# Fitting an antibody Fv to a Catenulispora acetyltransferase

This site on a Catenulispora acetyltransferase posed a mixed chemical problem. Strands, loops and helices presented charged side chains alongside prolines, aromatic rings and a glycine-rich stretch offering little but backbone. A binder had to cover the nonpolar patches without stranding polar groups away from water.

Target sequence: MSDVASGEVTVVDNKERHQYEAHLDGALAGVLTYTVRDGVAVLPHTGVQPRYEGRGIGGRLAKAALDDARAQDLKVAPWCPFIAAYIEKNPEYADLVVAD

Starting Fv: VH: EVKLHQSGAELVNPGASVKISCKAPGYKSDDKTMEWVKQRPGHGLEWIGEINLDIGRTNYNEKFKDKATFTADTSSNTAYMQLSSLTSDDSAVYYCAKNSFYYWGQGTTVTVSS VL: DIELTQSPSSMYASLGERVTITCKASQDIKYFINWFQQKPGKSPKTLIYHTDLLLDGVPSRFSGSGSGQDYSLIISSLEFEDMGIYYCLQYFRRPLTFGGGTKLELK

The predicted pose of the binder on its target:
């Protein structure tokens, strides 16, 4: 019987800490931080722990944050360059971006 | 272990320019943003700005907007910072950092001759 | 720009002592703070991410806490290898800004 490696990434919104959290095997693998002001979700920071890099975790965090912003009728301010690059590569989110 | 490798020390004349490189071998990061930091003896750490290596987007600290210019070579995973119109105030150790400052380069000392 | 004021600017402490270094922001930075250690002649090393997330390979004697404008780095029992300069960094707003540093020396 082969071992099944757990690879399921779960993204949760930690509203107390103002961050989306990616969890893998019960460990916090990455975060995407936010603050909401005046109908805008400001996205200043994304970080993925080194041992979890290269697994698309940053993209999972970005997708979760952008989909939730749309669902909440929020615009986004992608201060984090990663999120800015993600939106450029996924232009379906371009309508969410406010001018700086 | 990811190591950022910076170009070597520079001794330069006032008014000249210098270009510092920072290479990230094994660049499999979800976030390809490179940060640049200045440290002068006794002056602590100052954020110069950042560049995203995927799309070339930059953010500059206004203090350094006319001093530093960021570029990148995506094919070599290398970021560059050019410092122009050098004065003695530009003599410092310059660091690159990535993944939200999780990794730091070894530093590049720039000395502007008097 | 958001100003970070670190306290103390320098201190002496004994091995095994509990050490607290503080960082006060000029406005609410909502947990967007990192802590770094720098030893003489070396690059900074990140210890704490986002107020209290301890990075891999950082000893468990290090911890972070705080909220709003007031944040702390704590060393529960000082070791010889903990000597150096400690910095906080806020990333709530651009430009990113560092605290002035705290030099920790063996008593």

The structures were models, and computation, not experiment, decided whether each swap strengthened, weakened or maintained binding. Binder residues carry HC (heavy chain) or LC (light chain), numbered sequentially along each; unprefixed residues belong to the target. Each variant was built on and compared with the running best, initially the starting Fv.

## 1. HC Thr33

Glycine in place of HC Thr33 ranked worse. This CDR-H1 threonine had rested against Pro81, which glycine has no side chain to cover. The variant could not be placed reliably, so its contacts were unknown.

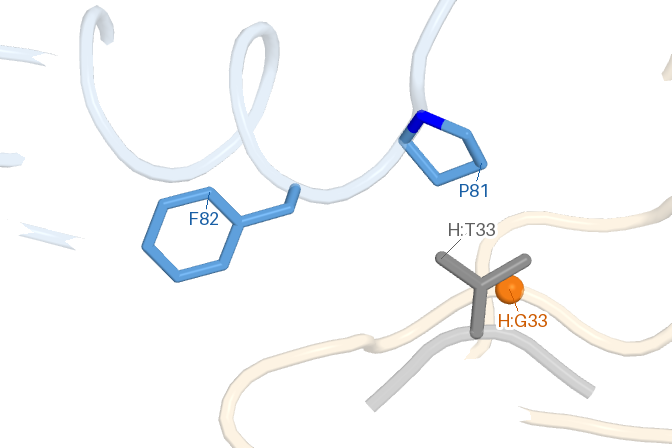
Glycine in place of HC Thr33 near Pro81 and Phe82, with old side chains gray, new ones orange and target residues blue. Throughout, dashed lines are the polar contacts of just the one model drawn; some don't hold up in repeat predictions, and the text doesn't count them.

## 2. HC Asp54 and LC Tyr49

Serine in place of HC Asp54, with arginine in place of LC Tyr49, gave a poorer predicted binder. The CDR-H2 aspartate had paired with Lys89; the framework tyrosine had touched Val31 and hydrogen-bonded to His45 and the Gly47 backbone. No trustworthy pose emerged, and either swap could have been responsible.

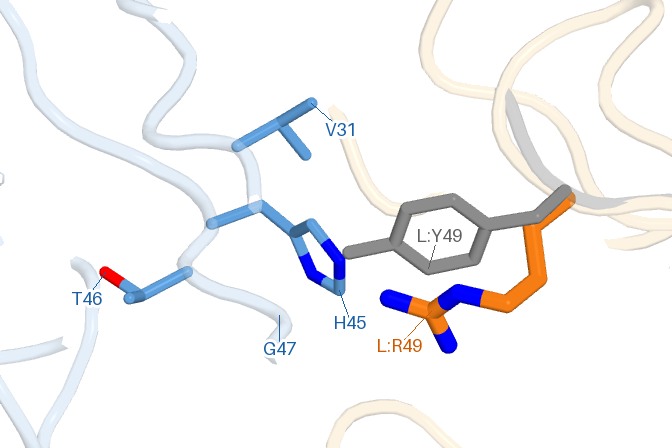
Arginine in place of LC Tyr49, overlaid on the earlier pose, near Val31, His45 and Gly47.

## 3. LC Tyr91 and LC Arg93

With arginine in place of LC Tyr91 and tryptophan in place of LC Arg93, predicted affinity was essentially unchanged. In CDR-L3, the new arginine kept the His45 packing and added a hydrogen bond, while tryptophan touched Arg37 as well as Trp79. The extra contacts brought no net advantage, and neither swap was kept.

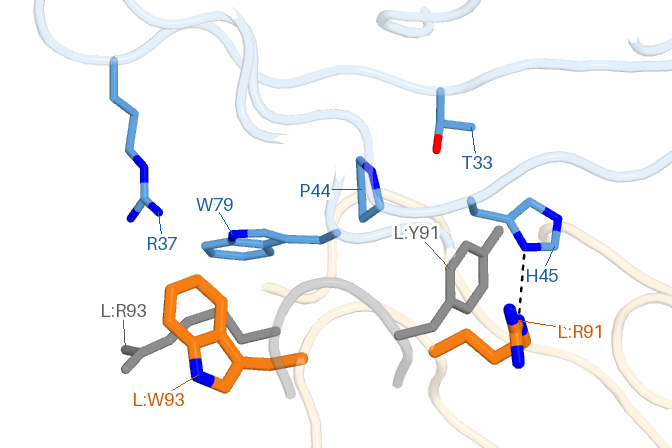
Arginine in place of LC Tyr91 and tryptophan in place of LC Arg93, near Arg37, His45 and Trp79.

## 4. LC Phe32

Aspartate in place of LC Phe32 ranked far better and became the running best. The CDR-L1 ring had lain against Thr33 and Pro44, whereas aspartate only grazed Thr33, and HC Ser100 lost hydrogen bonds to His45 and Thr46. These losses did not explain the gain; perhaps the ring had been too bulky here.

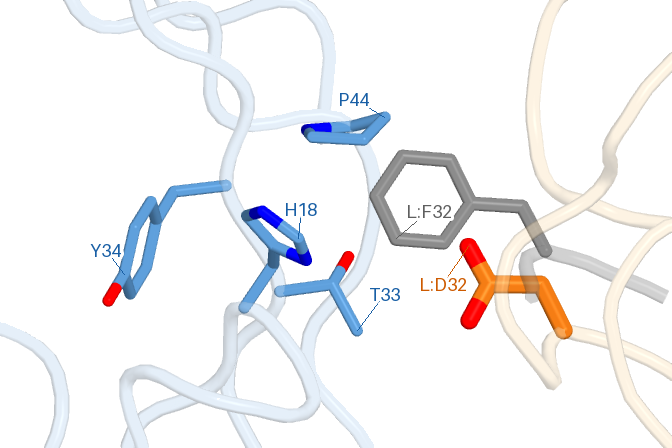
Aspartate in place of LC Phe32, near Thr33 and Pro44.

## 5. LC Tyr49

Predicted affinity decreased with histidine in place of LC Tyr49. Tyrosine had packed against Val31 and His45, hydrogen-bonding to the latter; histidine held no lasting contact. This patch of strand probably needed tyrosine's reach and hydroxyl.

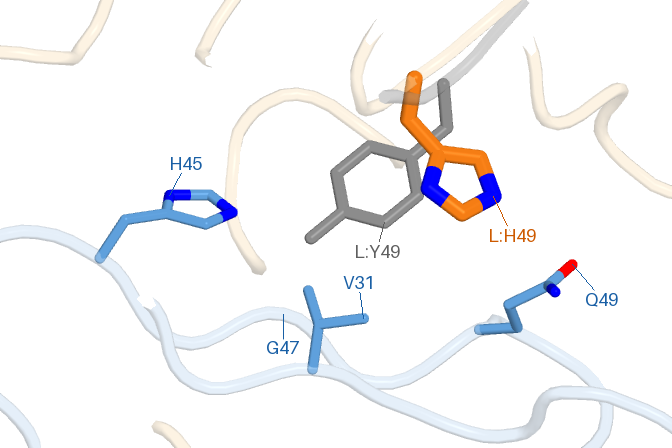
Histidine in place of LC Tyr49, near Val31 and His45.

## 6. LC Tyr31

Glycine in place of LC Tyr31 made a poorer predicted binder. The CDR-L1 tyrosine had leaned on Arg17, and glycine lost that contact. An aromatic face suits arginine's flat, charged group, which may explain the cost.

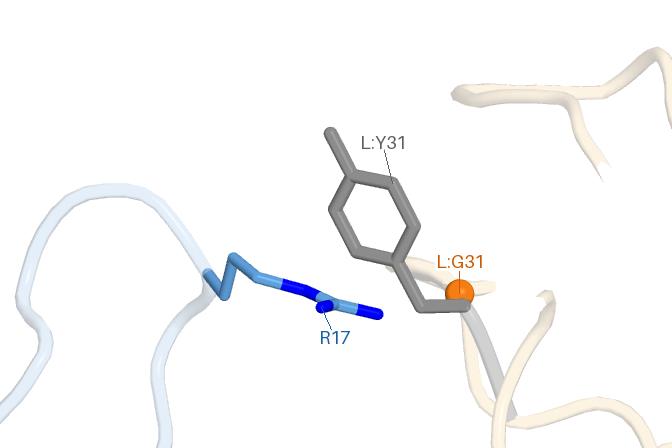
Glycine in place of LC Tyr31, near Arg17.

## 7. HC Tyr27 and LC Arg93

Histidine in place of HC Tyr27, with isoleucine in place of LC Arg93, ranked worse. Neither residue at HC 27, in CDR-H1, engaged the target consistently. Isoleucine only brushed Trp79, where arginine had packed, a plausible cause that the paired swaps left unproven.

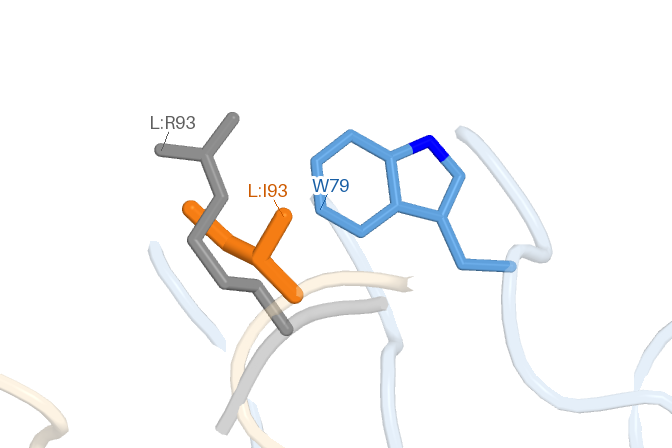
Isoleucine in place of LC Arg93, near Trp79.

## 8. LC Leu53

With aspartate in place of LC Leu53, predicted affinity decreased sharply. This CDR-L2 position still touched Leu28 and gained a hydrogen bond to Gln49, while LC His50 lost its Val31 contact. Pressing a carboxylate against leucine probably cost more in desolvation than the new bond repaid.

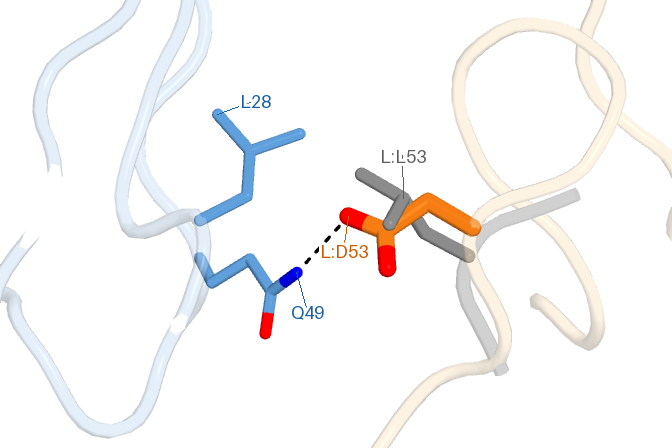
Aspartate in place of LC Leu53, near Leu28 and Gln49.

## 9. LC Leu55

Phenylalanine in place of LC Leu55 ranked worse. Both side chains only skimmed Gln49 from CDR-L2, so the contacts offered no explanation.

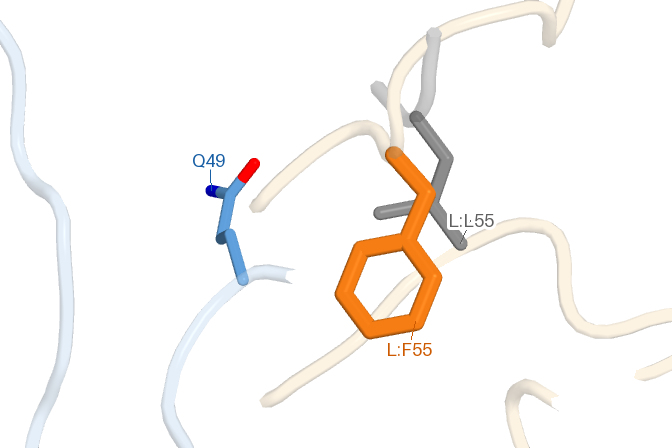
Phenylalanine in place of LC Leu55, near Gln49.

## 10. LC Tyr31

Glutamate in place of LC Tyr31 was a poorer predicted binder. A salt bridge to Arg17 replaced the ring's packing. Ion pairs compete with water, and this one apparently offered less than the aromatic surface had.

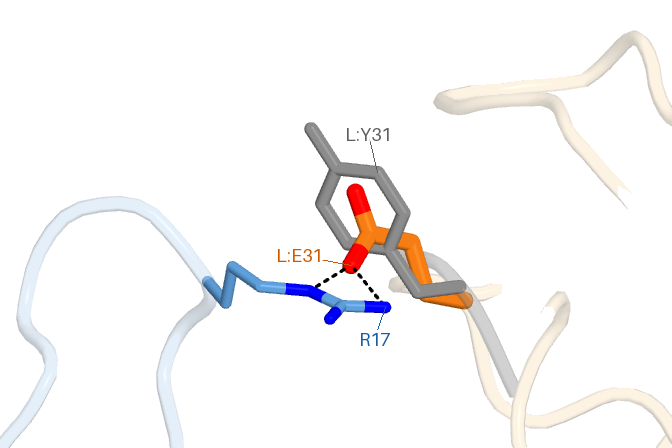
Glutamate in place of LC Tyr31, near Arg17.

## 11. HC Tyr102

Arginine in place of HC Tyr102 ranked far worse. It kept the CDR-H3 contact with Pro50 and reached Gly47, but LC Tyr49 traded its hold on His45 for Gln49. The long cation seemed to disturb a neighboring interaction while suiting proline less well than a ring did.

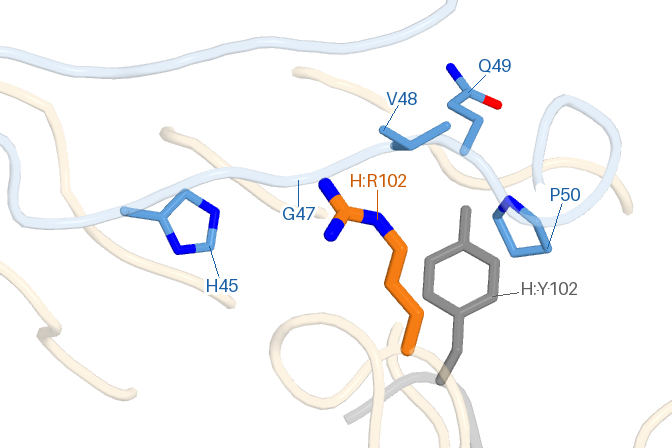
Arginine in place of HC Tyr102, near His45, Gly47, Gln49 and Pro50.

## 12. LC Lys30 and LC Asp32

Predicted affinity increased with glutamine in place of LC Lys30 and alanine in place of LC Asp32, and both CDR-L1 swaps entered the running best. Glutamine retained lysine's packing against His18 and added a hydrogen bond to the Tyr34 backbone. Alanine gave up the faint Thr33 contact. Neither could be credited alone, though the earlier aspartate's charge now looked dispensable.

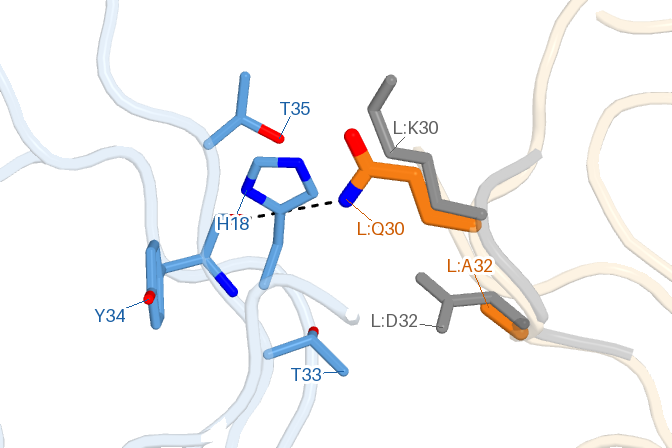
Glutamine in place of LC Lys30 and alanine in place of LC Asp32, near His18, Thr33 and Tyr34.

## 13. HC Asp30 and HC Tyr102

Glutamine in place of HC Asp30, with leucine in place of HC Tyr102, produced a much poorer predicted binder. The CDR-H1 aspartate had hydrogen-bonded to the backbone of Ile57 and Gly58; glutamine instead lay against Ala85 as the Fv shifted. Leucine lost Pro50. Two likely anchors had gone together, so their shares were inseparable.

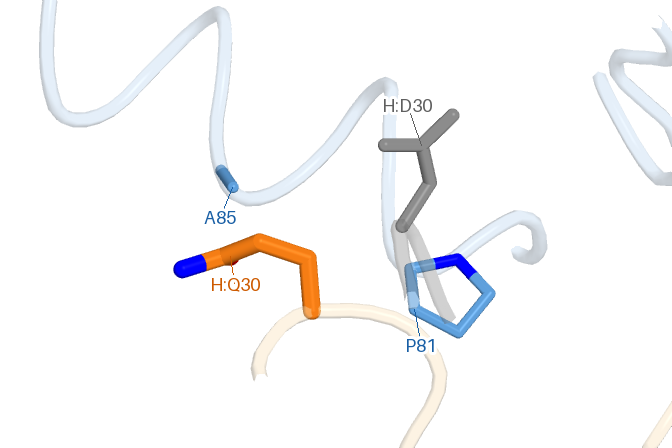
Glutamine in place of HC Asp30 near Pro81 and Ala85, with the earlier binder overlaid on the variant's pose.

## 14. LC Tyr31

Lysine in place of LC Tyr31 ranked far worse. The Arg17 contact vanished, and LC Gln30 let go of His18. As with glycine and glutamate, the ring was missing, and repulsion from Arg17 may have added to the penalty.

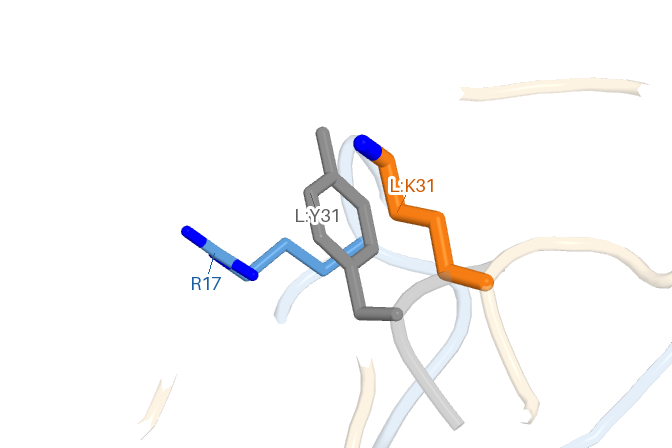
Lysine in place of LC Tyr31, near Arg17.

## 15. HC Asp30

Glutamate in place of HC Asp30 was a better predicted binder and became the running best. It preserved the backbone hydrogen bonds to Ile57 and Gly58, added one to Gly59 and reached Phe82; HC Tyr103 also gained a bond to Glu53. Free backbone NH groups at the start of a helix welcome an anion, and the extra methylene probably seated the carboxylate better among them.

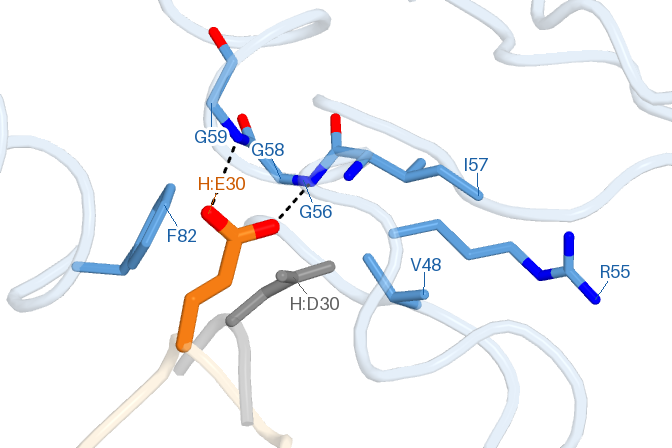
Glutamate in place of HC Asp30, near Ile57, Gly58, Gly59 and Phe82.

## 16. LC Tyr91

Predicted affinity decreased with phenylalanine in place of LC Tyr91. Both rings packed against His45, so no lost target contact accounted for this. Since the earlier arginine had been tolerated, albeit with a second swap, a polar tip may have mattered.

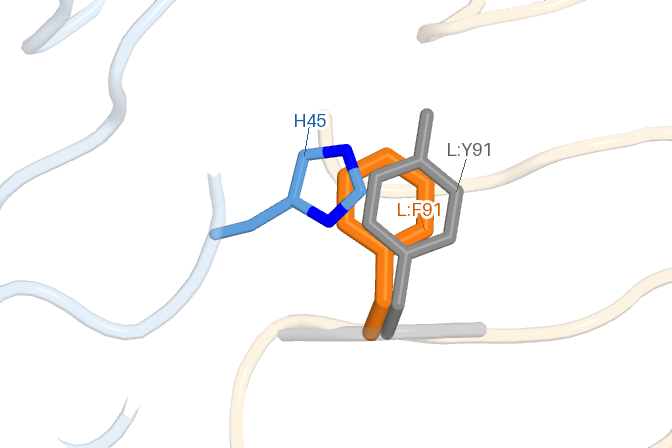
Phenylalanine in place of LC Tyr91, near His45.

## 17. HC Thr33

Glycine in place of HC Thr33, now in the updated background, ranked far worse. Glycine scarcely reached Pro81, HC Glu50 lost that proline too, and HC Glu30 lost its Gly59 bond. Threonine apparently both covered Pro81 and steadied the surrounding loops, consistent with the first variant.

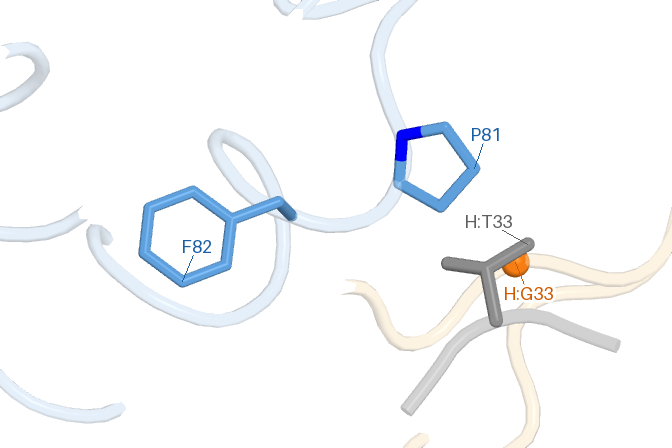
Glycine in place of HC Thr33, near Pro81 and Phe82.

## 18. HC Tyr27

Lysine in place of HC Tyr27 ranked about the same and was not adopted. Tyrosine had by then come to touch and hydrogen-bond to Glu53, while lysine made no persistent contact despite its complementary charge. That interaction seemed to contribute little.

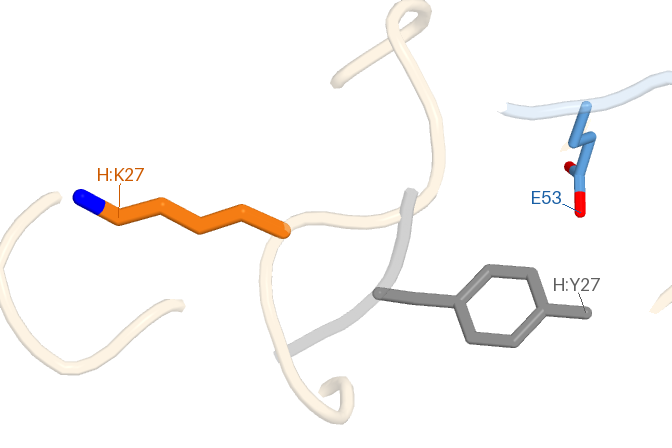
Lysine in place of HC Tyr27, near Glu53.

## The resulting Fv

Variant 15 was the best overall, ranking far better than the start, with a confidently modelled interface. It carried glutamate in place of HC Asp30, glutamine in place of LC Lys30 and alanine in place of LC Phe32.

Final Fv: VH: EVKLHQSGAELVNPGASVKISCKAPGYKSEDKTMEWVKQRPGHGLEWIGEINLDIGRTNYNEKFKDKATFTADTSSNTAYMQLSSLTSDDSAVYYCAKNSFYYWGQGTTVTVSS VL: DIELTQSPSSMYASLGERVTITCKASQDIQYAINWFQQKPGKSPKTLIYHTDLLLDGVPSRFSGSGSGQDYSLIISSLEFEDMGIYYCLQYFRRPLTFGGGTKLELK

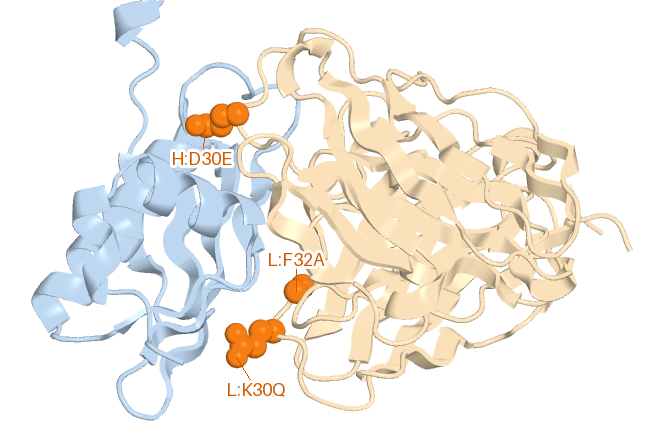
The final complex, with the target pale blue, the binder pale orange and side chains differing from the start as orange spheres.

## What this target wants

On the heavy chain, the predictions favored a carboxylate at HC 30, preferably glutamate, against the Ile57–Gly59 backbone, threonine at HC 33 against Pro81, and tyrosine at HC 102 against Pro50. On the light chain they favored tyrosines at LC 31 for Arg17 and at LC 49 and LC 91 for His45, with leucine at LC 53 for Leu28. LC 32 did better with a small residue, best as alanine alongside LC Gln30. The salt bridges from HC Asp54 to Lys89 and LC Asp56 to Arg51 persisted, but neither was tested alone.

The predictions disfavored bulk at LC 32, phenylalanine at LC 55, glycine where a side chain had supplied packing, and charge at LC 31, LC 53 or HC 102. A new hydrogen bond or salt bridge was no guarantee of higher predicted affinity, especially when it came at the expense of a well-matched ring or nonpolar side chain.